# Mutating a minibinder against a DUF4926 domain-containing protein

The target was a DUF4926 domain-containing protein from Cyanophyceae, possibly just one domain of it.

Target sequence: MNNPQLCDVIELLVDIAVSGLRVGDCLGQCAERNRGAIVEQHSDRAYEVEFTNETGETKALVVLSPEQFMVVWQSATEAWVPITERIAAMIRVLPEERQEEVLSFARSLYQAPV

Starting binder sequence: DEEEEDEETRERIRRRIREYEREFRRLLRRLVMRGWEEDEEGRELMQRFIRAFRRLRSASPEEYYEARREFFRAWFRIIFVAFPQ

All structures and effects on binding described here were computed, not measured.

## Ile79 to Val

Binder Ile79, in helix 3, lay against target Trp73 and Trp80. Applied to the starting design, which served as the first reference, Ile79 to Val was predicted to favor binding.

Valine kept both tryptophan contacts and also met target Val9, while binder Phe76 gained contact with target Gly36. Trimming a single carbon while keeping a branched, nonpolar side chain may have let the helix settle more snugly. This mutant became the reference.

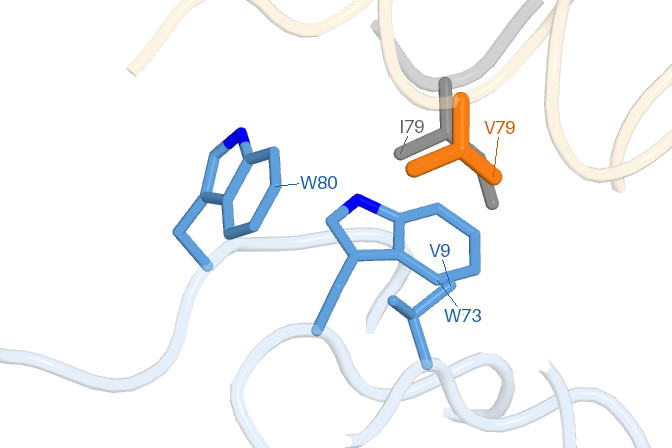
Ile79 to Val beside target Val9, Trp73 and Trp80, with the old side chain in gray, the new one in orange and target residues in blue. Only one of the repeated predictions is pictured each time, with dashes for its possible hydrogen bonds; the text follows the consensus of the predictions, so the two can differ.

## Arg69 to Thr

Arg69, in the binder's helix 3, rested on target Glu50 and Thr58. The binder bearing Arg69 to Thr was predicted to stick to the target less well than the reference.

Threonine only grazed those residues. It probably lacked both the reach and the positive charge that suited arginine to a site beside a glutamate. Arg69 was retained.

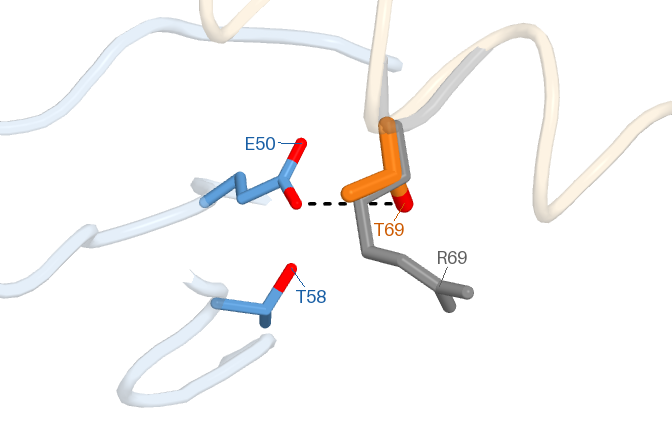
Arg69 to Thr, with target Glu50 and Thr58.

## Arg26 to His

In helix 1, binder Arg26 leaned against target Glu78. Mutating it to histidine weakened predicted binding.

Little contact with Glu78 remained. Histidine is shorter than arginine and mostly uncharged at neutral pH, which likely made it a poorer partner for an acidic side chain. The mutation was discarded.

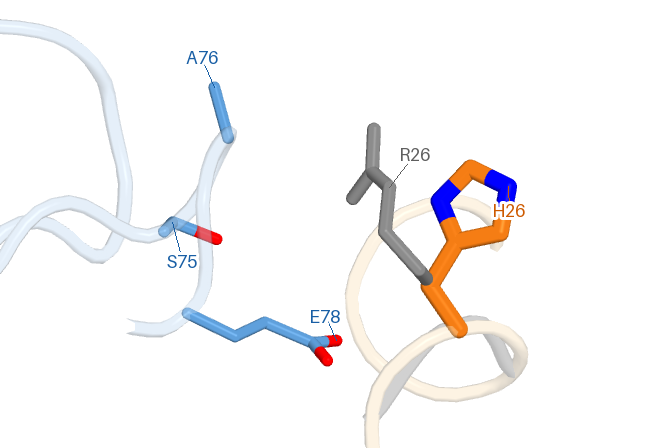
Arg26 to His, with target Ser75, Ala76 and Glu78.

## Val79 to Ala

The binder's newly adopted Val79 touched target Val9, Trp73 and Trp80. In the prediction, Val79 to Ala strongly disfavored binding relative to the reference.

The mutant could not be placed reliably on the target, so there were no new contacts to interpret. Alanine was presumably too small to cover this hydrophobic patch: the gain from shortening isoleucine had not meant that smaller was always better. Valine stayed.

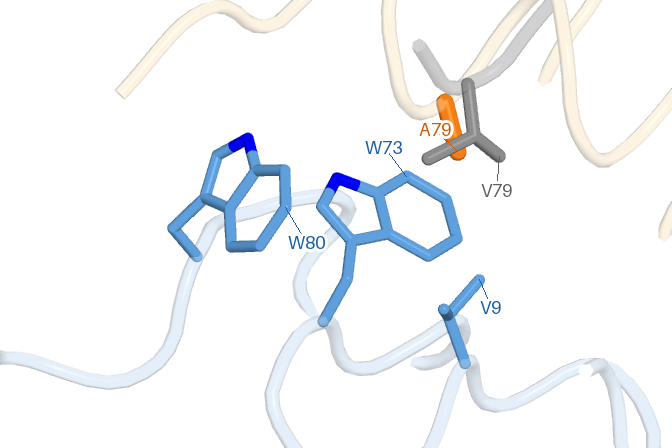
Val79 to Ala, with target Val9, Trp73 and Trp80.

## Phe72 to Val

Binder Phe72 extended from helix 3 onto target Cys7 and Val39. With valine in its place, the binder was expected to hold the target far more weakly than the reference did.

No trustworthy bound arrangement emerged. Although valine is hydrophobic, it probably could not span the strand surface that the broad phenyl ring had covered. The reference was unchanged.

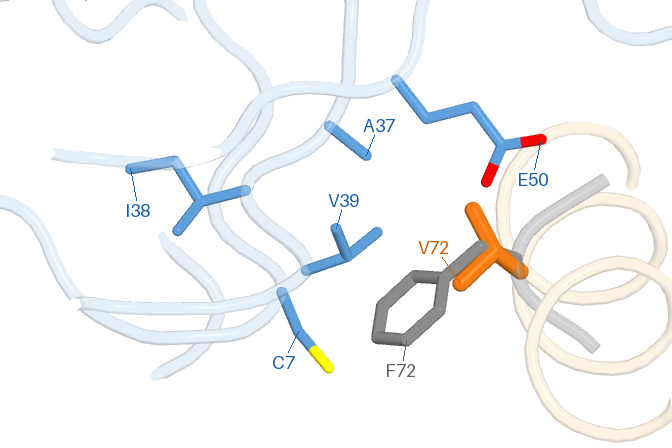
Phe72 to Val, with target Cys7, Ala37, Ile38, Val39 and Glu50.

## Phe72 to Leu

The next mutant replaced the same binder ring, over target Cys7 and Val39, with leucine. This mutation weakened computed binding.

Leucine kept Val39 but lost Cys7. Binder Tyr20 picked up target Cys7 and binder Phe76 met target Ala37, but binder Arg69 left target Glu50. Hydrogen bonds from binder Trp75 to the target Cys7 backbone and from the binder Leu27 backbone to target Glu78 also disappeared. Leucine seemed to fill the space better than valine, yet not well enough to replace the ring. Phe72 was kept.

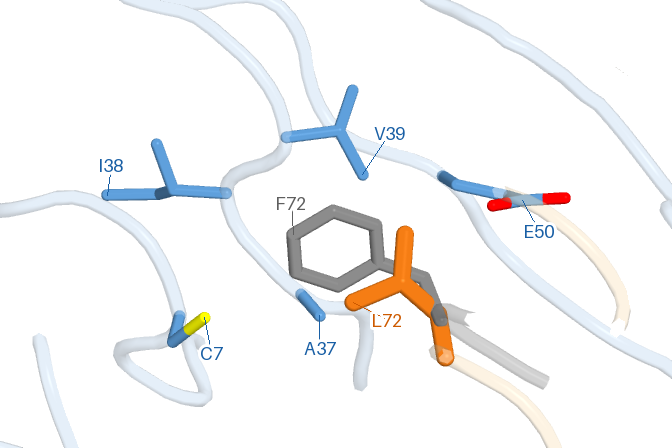
Phe72 to Leu, with target Cys7, Ala37, Ile38, Val39 and Glu50.

## Arg26 to Glu

Arg26 to Glu reversed the charge of the binder residue lying against target Glu78. Applied to the reference, it was predicted to disfavor binding.

The new glutamate hardly touched Glu78. Elsewhere, binder Arg68 gained a salt bridge to target Glu50, binder Phe72 reached target Ala37, binder Arg73 moved its hydrogen bond from the backbone of target Gly56 to that of Thr55, and binder Val79 lost target Val9. Together with the histidine mutant, this suggested that position 26 benefited from a long, positive side chain. Arg26 remained.

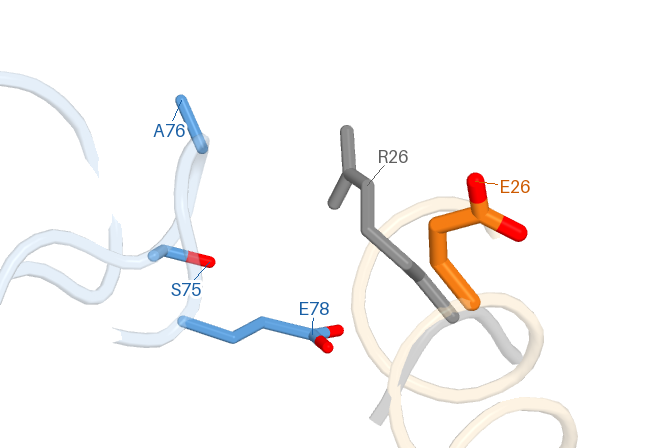
Arg26 to Glu, with target Ser75, Ala76 and Glu78.

## Arg69 to Leu

Binder Arg69, against target Glu50 and Thr58, was next changed to leucine. This mutant was modelled as gripping the target less well than the reference.

Leucine still contacted Glu50 and traded Thr58 for target Leu61. Contact alone was apparently insufficient, and since threonine and leucine are both neutral, the missing charge was a plausible common cause. The mutation was not carried forward.

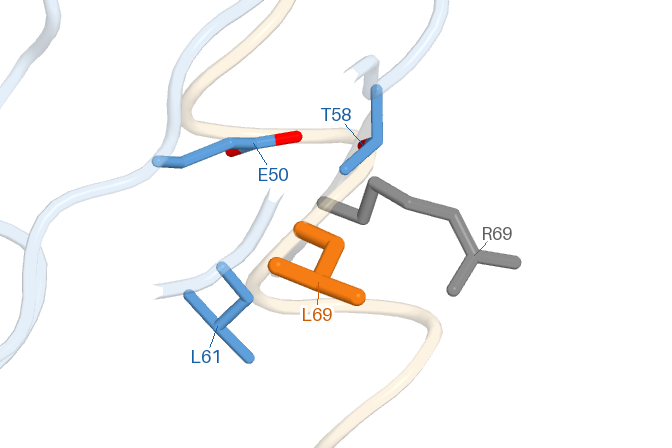
Arg69 to Leu, with target Glu50, Thr58 and Leu61.

## Phe83 to Leu

Phe83, in the binder's C-terminal loop, touched target Trp73 and Glu78, and its backbone hydrogen-bonded to target Trp80. Phe83 to Leu greatly weakened predicted binding.

The resulting complex was too uncertain to inspect. The aromatic ring may have anchored the loop against Trp73 and so positioned the backbone for its hydrogen bond. Phenylalanine was retained.

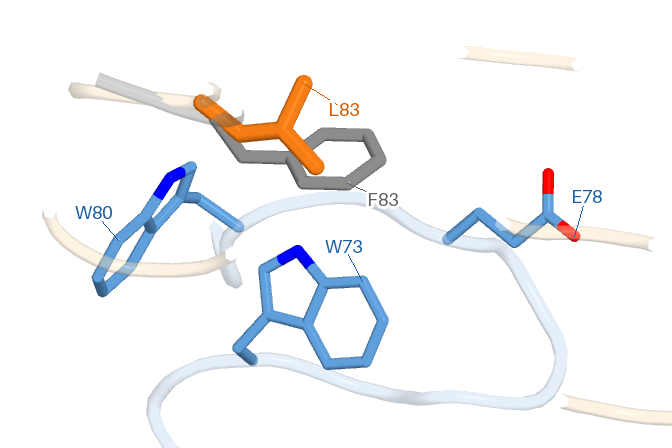
Phe83 to Leu, with target Trp73, Glu78 and Trp80.

## Phe80 to Asn

Binder Phe80, in helix 3, contacted target Glu32, Arg35 and Trp80. Introduced into the reference, Phe80 to Asn was computed to be roughly neutral for binding.

Asparagine merely brushed target Trp80. Binder Leu27 and Phe72 gained contact with target Glu78 and Ala37, respectively, while binder Phe76 lost target Gly36. Either these shifts offset the missing ring, or the ring had contributed little despite its contacts. Without a gain, the reference kept Phe80.

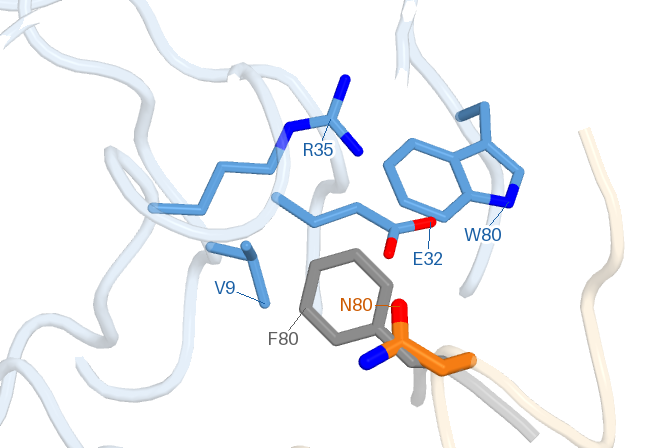
Phe80 to Asn, with target Val9, Glu32, Arg35 and Trp80.

## Gln85 to Phe

Gln85, the binder's C-terminal residue, sat against target Trp80. The binder bearing Gln85 to Phe was predicted to stick far worse than the reference.

No dependable binding geometry was found, so contacts could not explain the result. A phenyl ring beside a tryptophan can be favorable, but here it may have been too bulky or too nonpolar. Gln85 stayed.

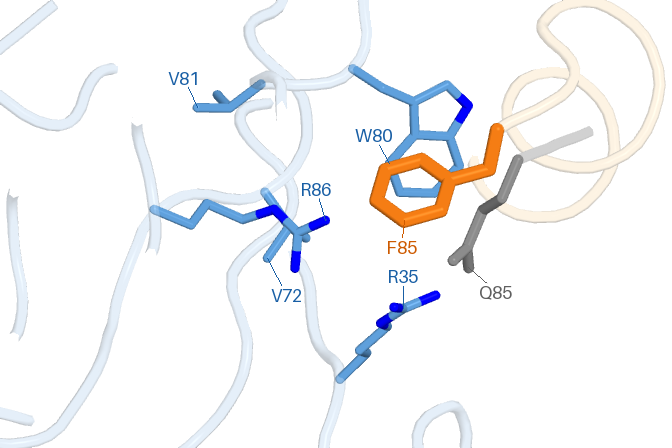
Gln85 to Phe, with target Arg35, Val72, Trp80, Val81 and Arg86.

## Arg30 to Thr

Binder Arg30, in helix 1, lay along target Glu78, forming a salt bridge with its side chain and a hydrogen bond with its backbone. Arg30 to Thr greatly improved predicted binding.

Threonine gave up the salt bridge but still touched and hydrogen-bonded to Glu78. Binder Arg26 gained contact with target Ala76, and binder Phe76 with target Thr52. A compact hydrogen-bonding residue may have cost less to immobilize than a flexible arginine, or eased crowding with Arg26 one helical turn away. This mutant, carrying Val79 and Thr30, became the reference.

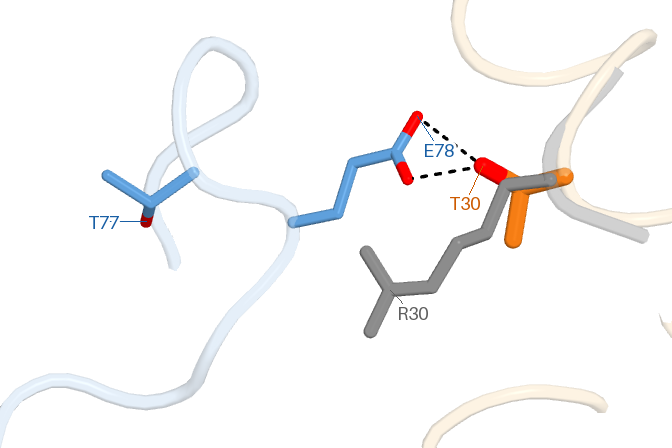
Arg30 to Thr, with target Thr77 and Glu78.

## Arg73 to Trp

From helix 3, binder Arg73 touched Gly56 in a target loop and hydrogen-bonded to its backbone. On the new reference, Arg73 to Trp was predicted to be about neutral for binding.

Tryptophan lost that hydrogen bond but spread across target Thr52, Glu54, Thr55 and Gly56. Among other shifts, binder Arg69 took over bonding to the Gly56 backbone, while binder Arg68 lost a salt bridge to target Glu40. Gains and losses seemingly cancelled, and Arg73 was kept.

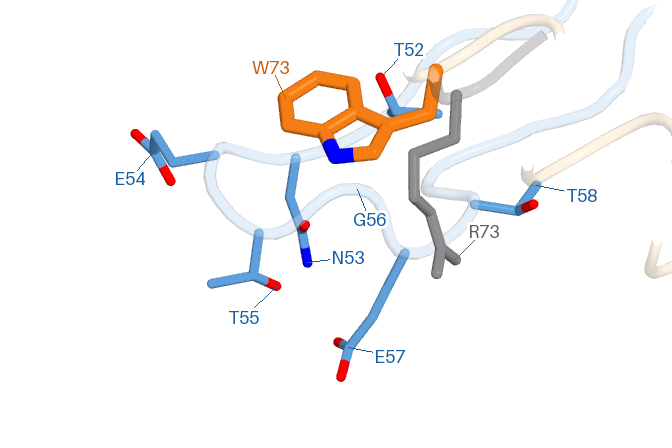
Arg73 to Trp, with the target segment from Thr52 to Thr58.

## Phe76 to Leu

Binder Phe76, in helix 3, covered target Val9, Arg35, Gly36 and Thr52. With leucine there, the binder was expected to hold the target better than the reference did.

Leucine contacted target Val9, Gly36 and Ala37, and binder Phe80 now reached Val9 too. Binder Tyr20 and Arg26 lost contact with target Leu6 and Ala76, respectively, and binder Arg68 lost its salt bridge to target Glu40. A smaller hydrophobic side chain may have fitted these strands closely enough to outweigh those losses. Leu76 joined Val79 and Thr30 in the reference.

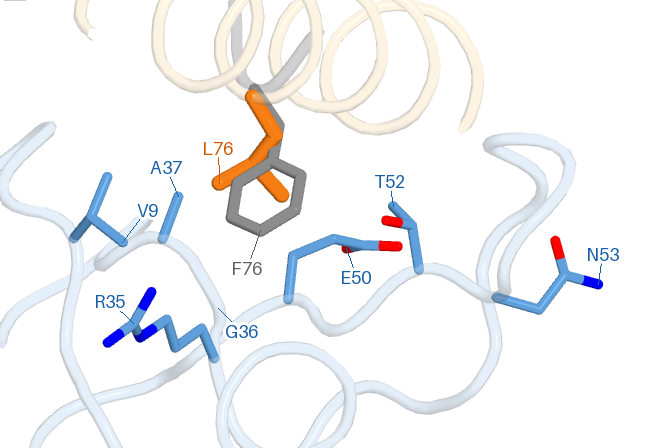
Phe76 to Leu, with target residues including Val9, Arg35, Gly36, Ala37 and Thr52.

## Arg68 to Ile

In this reference, binder Arg68 of helix 3 rested on target Val39 and formed a salt bridge with target Glu48. Arg68 to Ile weakened modelled binding.

Isoleucine preserved the Val39 contact but could not pair with Glu48, and the binder Leu27 backbone lost its hydrogen bond to target Glu78. New contacts of binder Phe72 with target Glu50 and binder Val79 with target Trp80 apparently did not repay these polar losses. Arg68 remained.

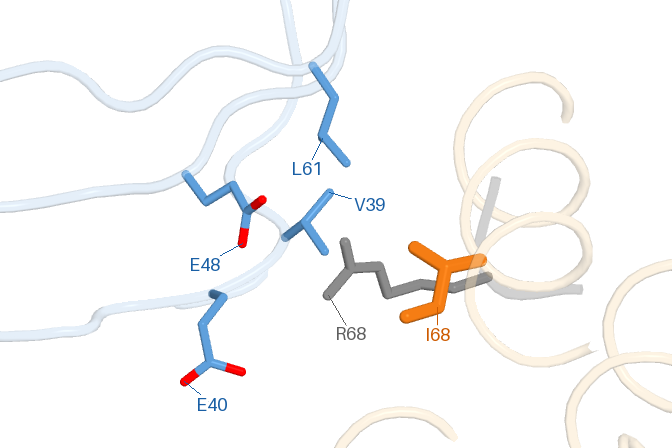
Arg68 to Ile, with target Val39, Glu40, Glu48 and Leu61.

## Trp75 to Gln

Binder Trp75, in helix 3, pressed against target Cys7 and Trp73 and hydrogen-bonded to the Cys7 backbone. Applied to the reference, Trp75 to Gln was computed to disfavor binding.

Glutamine kept the hydrogen bond but lost the packing. Binder Leu27 and Val79 gained contact with target Trp73 and Trp80, respectively, while binder Phe80 left target Val9. The indole's broad nonpolar face therefore seemed to matter beyond its hydrogen bond, and Trp75 was retained.

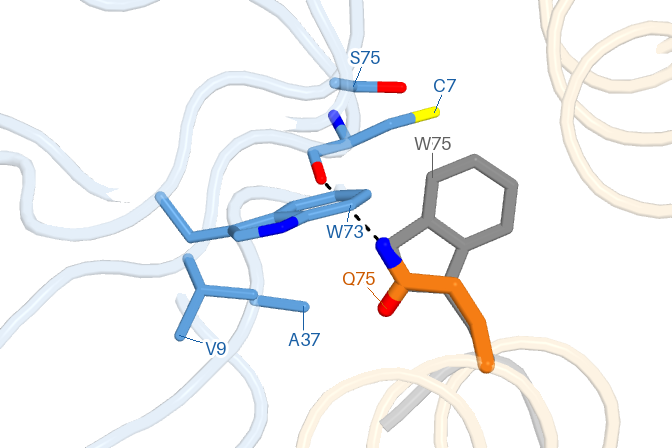
Trp75 to Gln, with target Cys7, Val9, Ala37, Trp73 and Ser75.

## The final design: Arg30 to Thr, Phe76 to Leu and Ile79 to Val

The best design combined these three mutations. It was predicted to bind far better than the starting design, with a confidently modelled interface.

Final binder sequence: DEEEEDEETRERIRRRIREYEREFRRLLRTLVMRGWEEDEEGRELMQRFIRAFRRLRSASPEEYYEARREFFRAWLRIVFVAFPQ

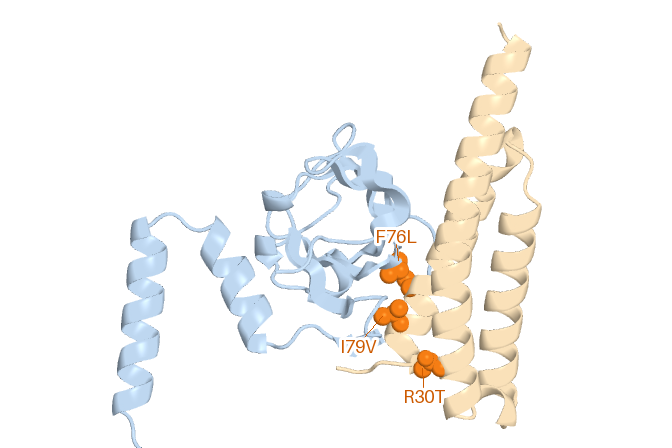
The final complex, with the target in pale blue, the binder in pale orange and the side chains that differ from the start as orange spheres.

## What the predictions favored

The predictions favored a closely fitted hydrophobic face on binder helix 3 and the following loop, laid over target Cys7, Val9, Ala37, Val39 and Trp73. Among the residues tried, the binder did best with aromatic Phe72, Trp75 and Phe83 alongside the more compact Leu76 and Val79.

Around that face, they favored polar partners for the target's glutamates: binder Arg26 and the short, hydrogen-bonding Thr30 at target Glu78, binder Arg68 at target Glu48, and binder Arg69 at target Glu50. Binder Arg16, Glu19, Tyr20, Glu23 and Leu27 also made contacts but were never varied, while positions 73 and 80 each tolerated a very different side chain.

The changes to avoid were replacing the binder's arginines at 26, 68 or 69 with shorter residues lacking positive charge, removing the rings at 72, 75 or 83, shrinking position 79 to alanine, and putting phenylalanine in place of Gln85.